# Designing an antibody against a GRAM domain-containing protein

A glycine lies exposed in a strand of our target, a GRAM domain-containing protein from Streptosporangiaceae. With no side chain, it leaves its backbone open to a binder, while nearby loops offer valines, histidines and an arginine.

The target sequence: MDERELFEVFQGTDIIVTPGEVLLRKGGANLWRGREAVGGRLWLTSKWLVFRSHSMNFQAGVWAWPLEEILSTAPVNTLVIVPNGMEIALRSDERIKFVVHRRREWMSAIAKAKE

The starting antibody Fv: VH: EVQLQQSGPELVKPGASVKMSCKASGYNFTSSSMHWVKQKPGQGLEWIGYINPGSGNTKYNEKFKGKATLTSDKSSSTAYMELSSLASEDSAVYYCAREQLLFVLDYWGQGTLVTVSA VL: NIMMTQSPSSLAVSAGEKVTMSCKSSQSVLDPEWDLIFLAWYQQKPGQSPKLLIYWADERFSGVPDRFTGSGSGTDFTLTISSVQAEDLAVYYCHQSYDNYTFGGGTKLEIK

Every structure and outcome here is a computational prediction, with nothing measured at the bench. Numbering runs sequentially along each chain, and residues marked heavy or light belong to the antibody. Each design is made from, and compared with, the best so far, called the reference.

1. What happens with light W34N, L36S, W56L and E59M together? Predicted affinity decreases. In the reference, light W34 covers that glycine, target G28, and hydrogen-bonds to it backbone to backbone, while light L36, W56 and E59 gather around target H101. The variant has no reliable pose, but shrinking both tryptophans probably costs considerable packing.

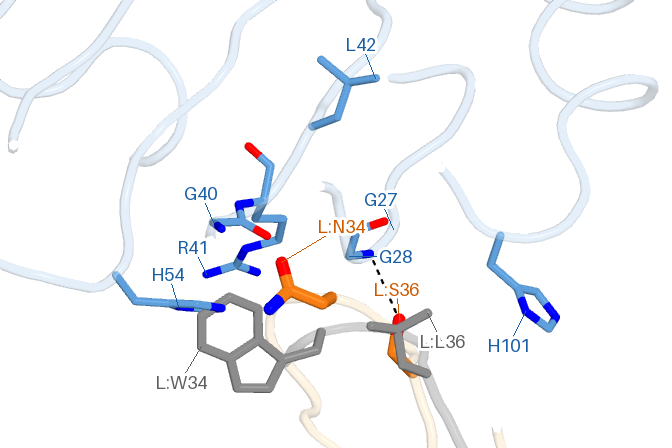
Light W34N and L36S near target G28, R41 and H101, with old side chains gray, new ones orange and target residues blue. The close-ups each come from a single predicted structure, whose polar contacts are dashed; the discussion ignores those that don't recur across predictions.

2. How do the hydrophobic changes light D58F and S62L fare? They decrease predicted affinity. Light D58 forms a salt bridge with target R102 and a hydrogen bond with target H101, and light S62 rests against target L79. The new contacts are uncertain, but a phenylalanine side chain can supply neither polar interaction.

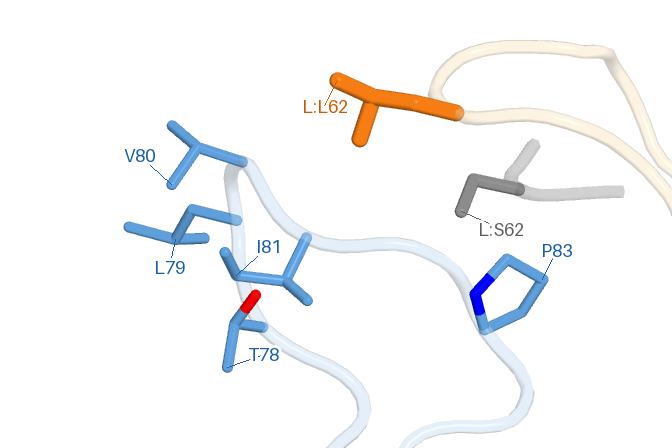
Light S62L beside target L79, V80 and I81.

3. What about heavy G26E and N28H with light Y55S and S62R? Predicted affinity decreases, and no clear pose emerges. The reference has hydrogen bonds from the heavy G26 backbone to target R35, heavy N28 to target E36, and light Y55 to target N84. Disturbing these, or the packing of light S62, could be responsible.

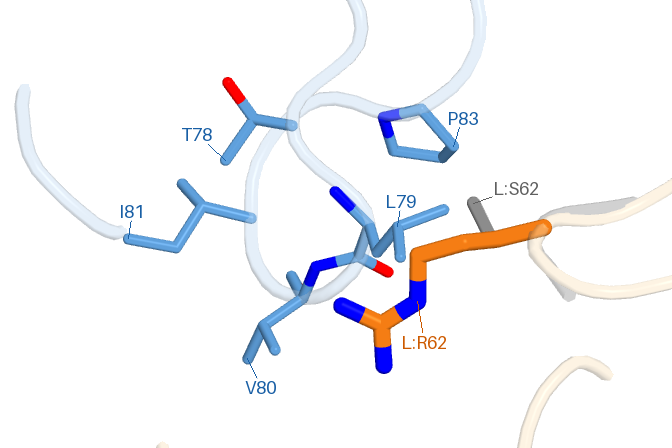
Light S62R, laid onto the reference pose, near target L79 and I81.

4. Suppose we combine heavy G26A, L102F and Y107R with light E59Q? The result is a decrease in predicted affinity. Heavy L102 lies against target G28, A29 and G39, a surface made mostly of backbone. A rigid ring may fit there less well, though with several changes and no dependable pose, that is conjecture.

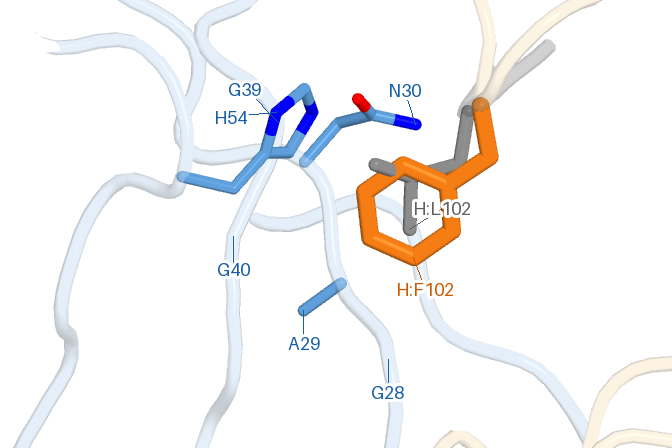
Heavy L102F beside target G28, A29 and G39.

5. Where do heavy Y50I and light D58Y take us? Predicted affinity decreases, so the starting design remains the reference. There, heavy Y50 touches target M56 and light D58 pairs with target R102. The variant cannot be placed reliably, but again an aromatic replaces the acid, making the lost charge a suspect.

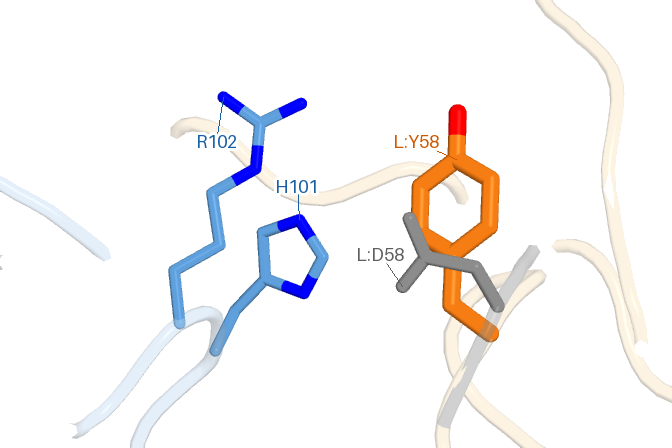
Light D58Y beside target H101 and R102.

6. What do you expect from light E59D and F61M? Predicted affinity increases, and both changes carry forward. Light E59 leaned on target H101 and bonded to the backbone of target R102; the shorter aspartate hydrogen-bonds to H101 instead. Light F61 only grazed target P83, whereas the flexible methionine settles against target I81. Elsewhere, the backbones of heavy Q100 and L102 gain hydrogen bonds to target N30, while heavy G26 and light D58 lose theirs to target R35 and H101. The benefit may come from this wider rearrangement.

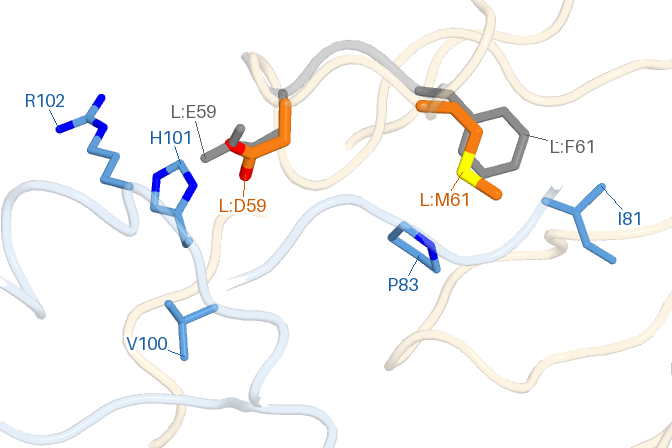
Light E59D and F61M near target I81, P83 and H101.

7. How does this reference respond to heavy S31D and L102Q with light Y55P and S62Y? Its predicted affinity decreases sharply, leaving no trustworthy pose. Of the replaced residues, only heavy L102 makes substantial contact, so putting a polar glutamine against the target's glycine-rich patch is a plausible cause. Proline could also distort the light framework.

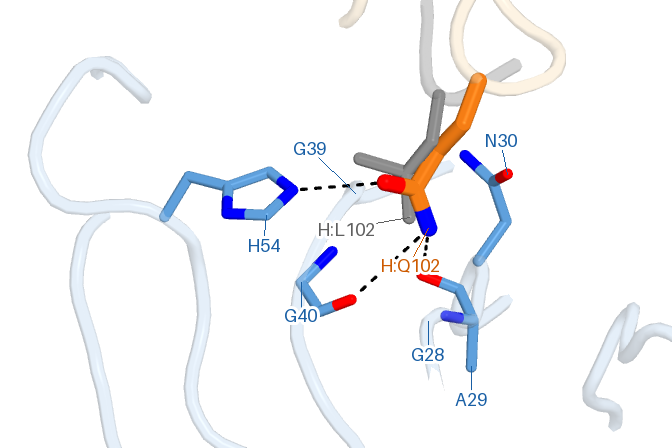
Heavy L102Q near target G28, N30 and G39.

8. And heavy N28Y, N52K and R98F with light D58E? This design increases predicted affinity and becomes the reference. The longer light E58 keeps the salt bridge to target R102 and also lies against target H101. Heavy Y28 still touches target E36 but gives up the hydrogen bond, heavy K52 loses the bond to the backbone of target M56, and heavy F98 makes no lasting contact. Meanwhile, heavy L101 gains packing against target N30 and V99, and heavy L102 against target H54, although light M61 leaves target I81. Added packing may outweigh the lost bonds, but no single change can claim the credit.

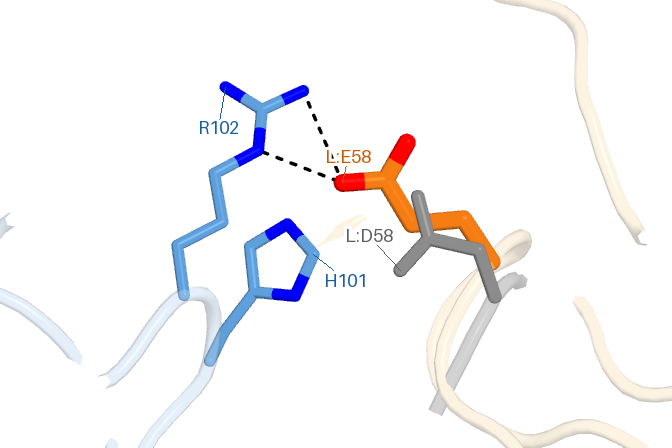
Light D58E beside target H101 and R102.

9. What follows from heavy Y27F and L101I with light L36F and Y55D? Predicted affinity decreases steeply, and the pose is unresolved. In the reference, heavy L101 and light Y55 both contact target V82, and the tyrosine hydrogen-bonds to target N84. Altered branching or a new charge may suit this largely hydrophobic spot poorly.

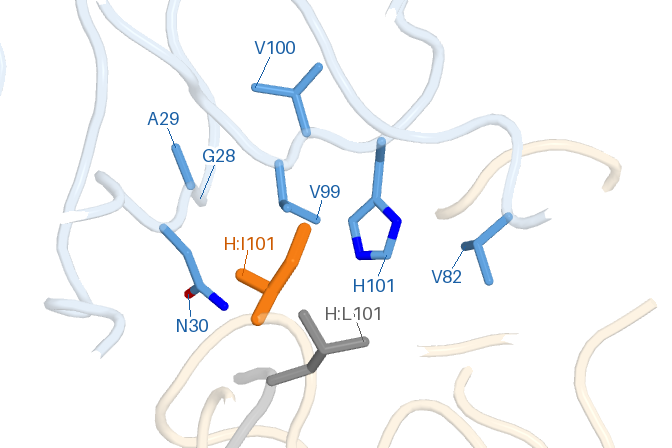
Heavy L101I among target N30, V82 and V99.

10. Which way do light P32V and W56F move things? They bring a large decrease in predicted affinity. Light P32 merely brushes target K26, but light W56 spans target V99, V100 and H101. Without a credible new pose, we can only infer that the smaller ring covers too little or that proline helps shape its loop.

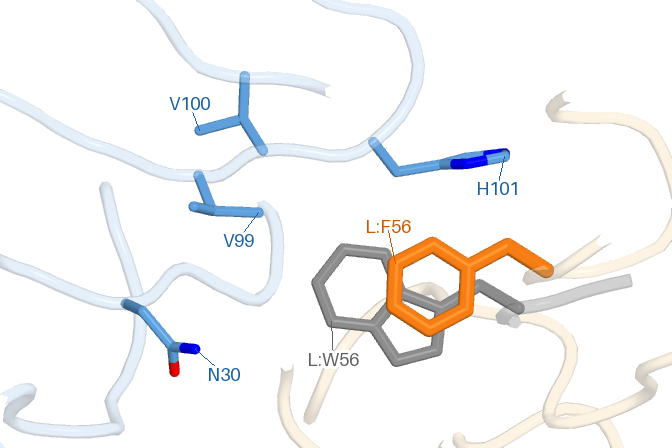
Light W56F beside target V99, V100 and H101.

11. What of heavy G26E and S32F? Predicted affinity decreases greatly, with no settled pose. Heavy G26 scarcely reaches target R35, and heavy S32 has no consistent partner on the target, so the contacts do not explain this result.

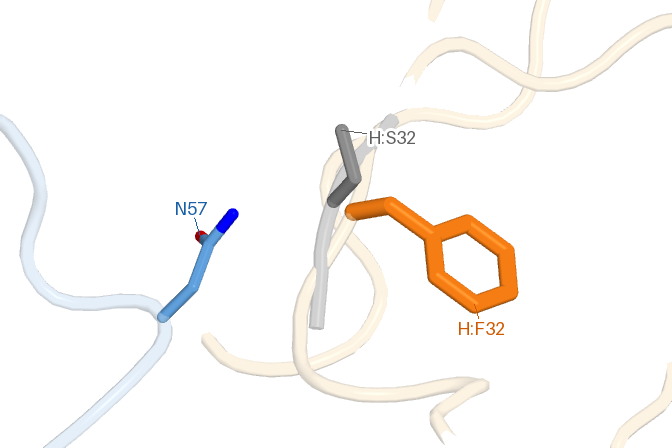
Heavy S32F, laid onto the reference pose, near target N57.

12. How would you judge light W34N, D35H, D59H and M61D? Together they strongly decrease predicted affinity. In the reference, light W34 covers target G28, G40, R41 and H54, light D59 hydrogen-bonds to target N84 and H101, and light M61 touches target V82. The new arrangement is uncertain, but small polar residues probably cannot replace that packing.

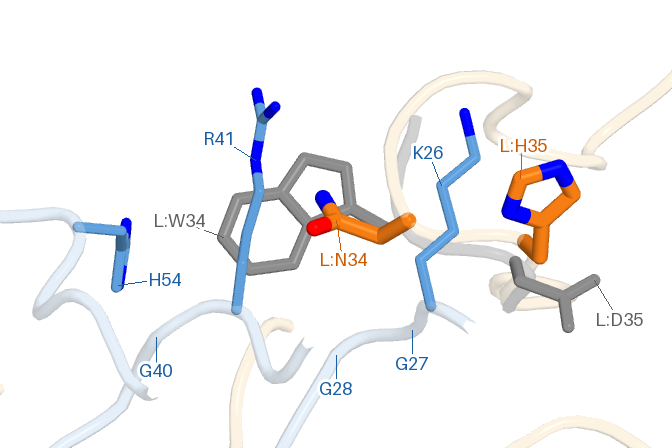
Light W34N and D35H, laid onto the reference pose, near target K26, G28 and R41.

13. What if we make light E33G, E58R, D59A and R60K? Predicted affinity decreases markedly, and no firm pose remains. These changes remove the acids that engage target R41, R102 and H101. Light R58 also puts a positive charge where an acid paired with target R102, which suggests repulsion.

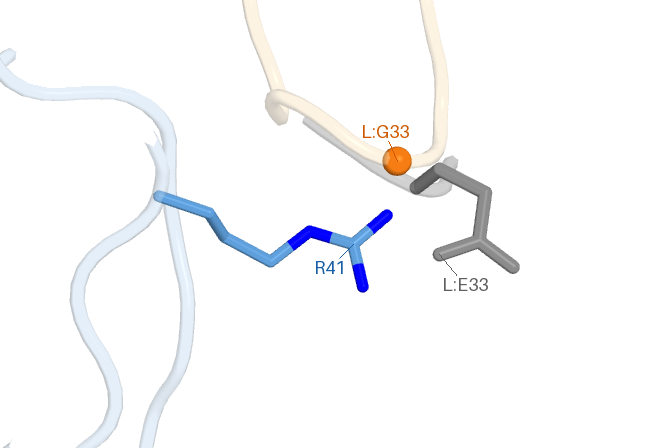
Light E33G beside target R41.

14. Where do heavy Y28R and S32L with light Y55W and R60G land? The decrease in predicted affinity is large. Heavy Y28 rests on target E36, and light Y55 engages target V82 and N84. Tryptophan is bulkier than tyrosine and lacks its hydroxyl, which may matter, though there is no reliable pose to check.

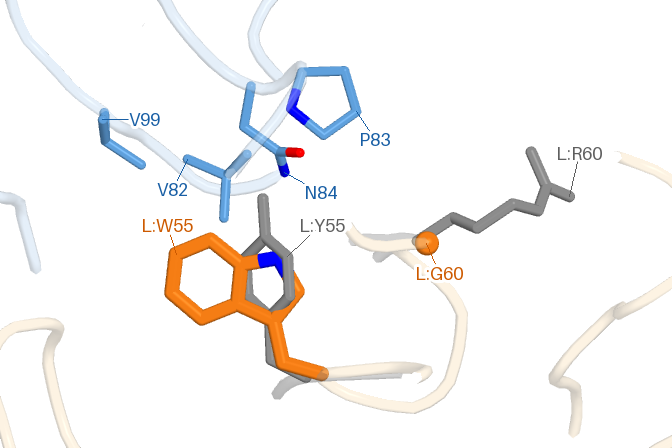
Light Y55W and R60G near target V82, P83 and N84.

15. What comes of heavy S31L and L102R with light P32I and Y55T? Predicted affinity decreases by a wide margin, and the new contacts are unclear. Heavy L102 fits against the target's glycine-rich patch and H54, which offer arginine no acidic partner. Losing the light Y55 ring beside target V82 may add to the cost.

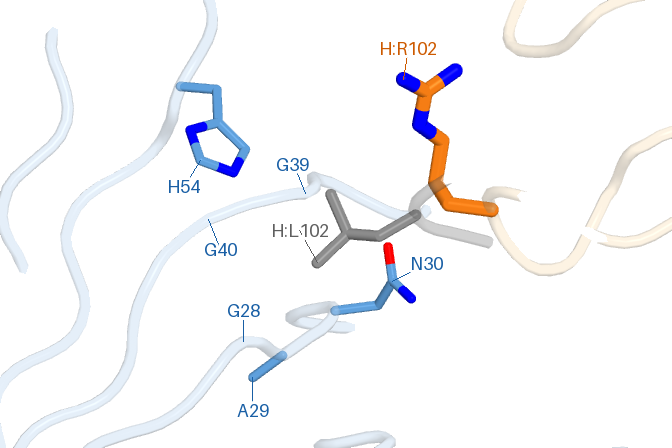
Heavy L102R near target G28, G39 and H54.

16. How about light L30Y, E33D, W34F and M61Y? Predicted affinity increases, making this the reference. Light F34 preserves the tryptophan's backbone bond and packing partners, so a smaller aromatic appears sufficient. Light Y61 reaches target I81 as well as V82, plausibly covering that hydrophobic loop better. Light D33 gives up the salt bridge to target R41, and light Y30, like the leucine before it, makes no stable contact. Elsewhere, heavy L101 meets target W32, heavy F103 meets target H54, and light S62 bonds to the backbone of target V80.

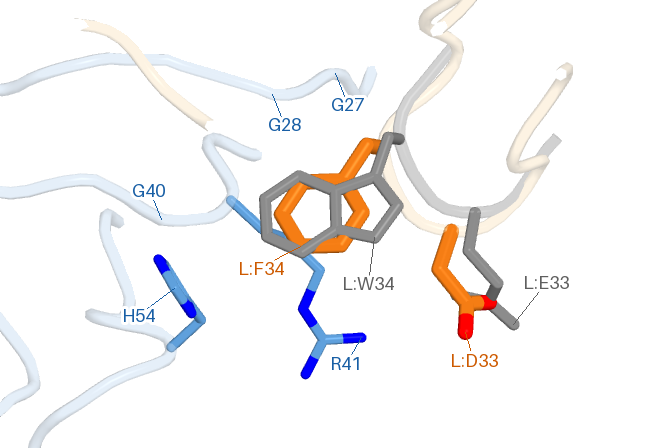
Light W34F and E33D near target G28, R41 and H54.

17. What do light F34L and L36Y do? They decrease predicted affinity sharply. Light L34 keeps the backbone bond to target G28 but no longer covers target G40 and H54, while light Y36 adds a bond to the G28 backbone. The pose shifts: despite some new contacts, heavy Q100 and S31 lose their bonds to target N30 and E36, and light D33 approaches the like-charged target E5. Either the missing ring or its bulkier neighbor could drive the shift.

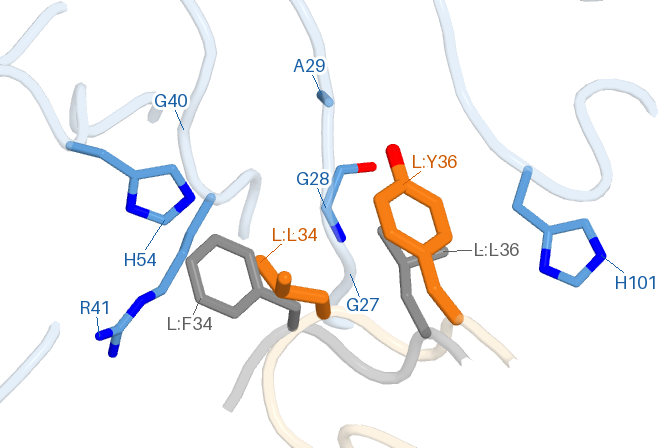
Light F34L and L36Y near target G28, G40, H54 and H101.

Design 16 is the best overall, carrying its own changes and those of designs 6 and 8. Its predicted affinity is far above the start's, and its interface is modelled with moderate confidence.

Its sequence: VH: EVQLQQSGPELVKPGASVKMSCKASGYYFTSSSMHWVKQKPGQGLEWIGYIKPGSGNTKYNEKFKGKATLTSDKSSSTAYMELSSLASEDSAVYYCAFEQLLFVLDYWGQGTLVTVSA VL: NIMMTQSPSSLAVSAGEKVTMSCKSSQSVYDPDFDLIFLAWYQQKPGQSPKLLIYWAEDRYSGVPDRFTGSGSGTDFTLTISSVQAEDLAVYYCHQSYDNYTFGGGTKLEIK

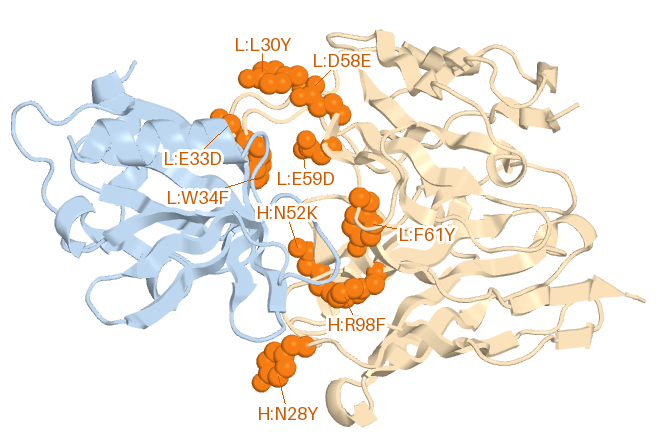
The final complex, with the target pale blue, the binder pale orange and side chains that differ from the start as orange spheres.

So what does this target want? Since changes always come in groups, each preference is an inference. Over the glycine-rich strands, the predictions favor an aromatic at light 34 and leucine at heavy 102, with backbone hydrogen bonds to target G28 and N30. Around target I81, V82 and V99, they favor hydrophobic cover from heavy L101 and light Y55, W56 and Y61. Beside target H101 and R102, they favor acids, with glutamate at light 58 and aspartate at light 59. They disfavor designs that neutralize or reverse those acids, put polar side chains at heavy 102, remove the ring at light 34, or replace light L36, Y55, W56 or S62.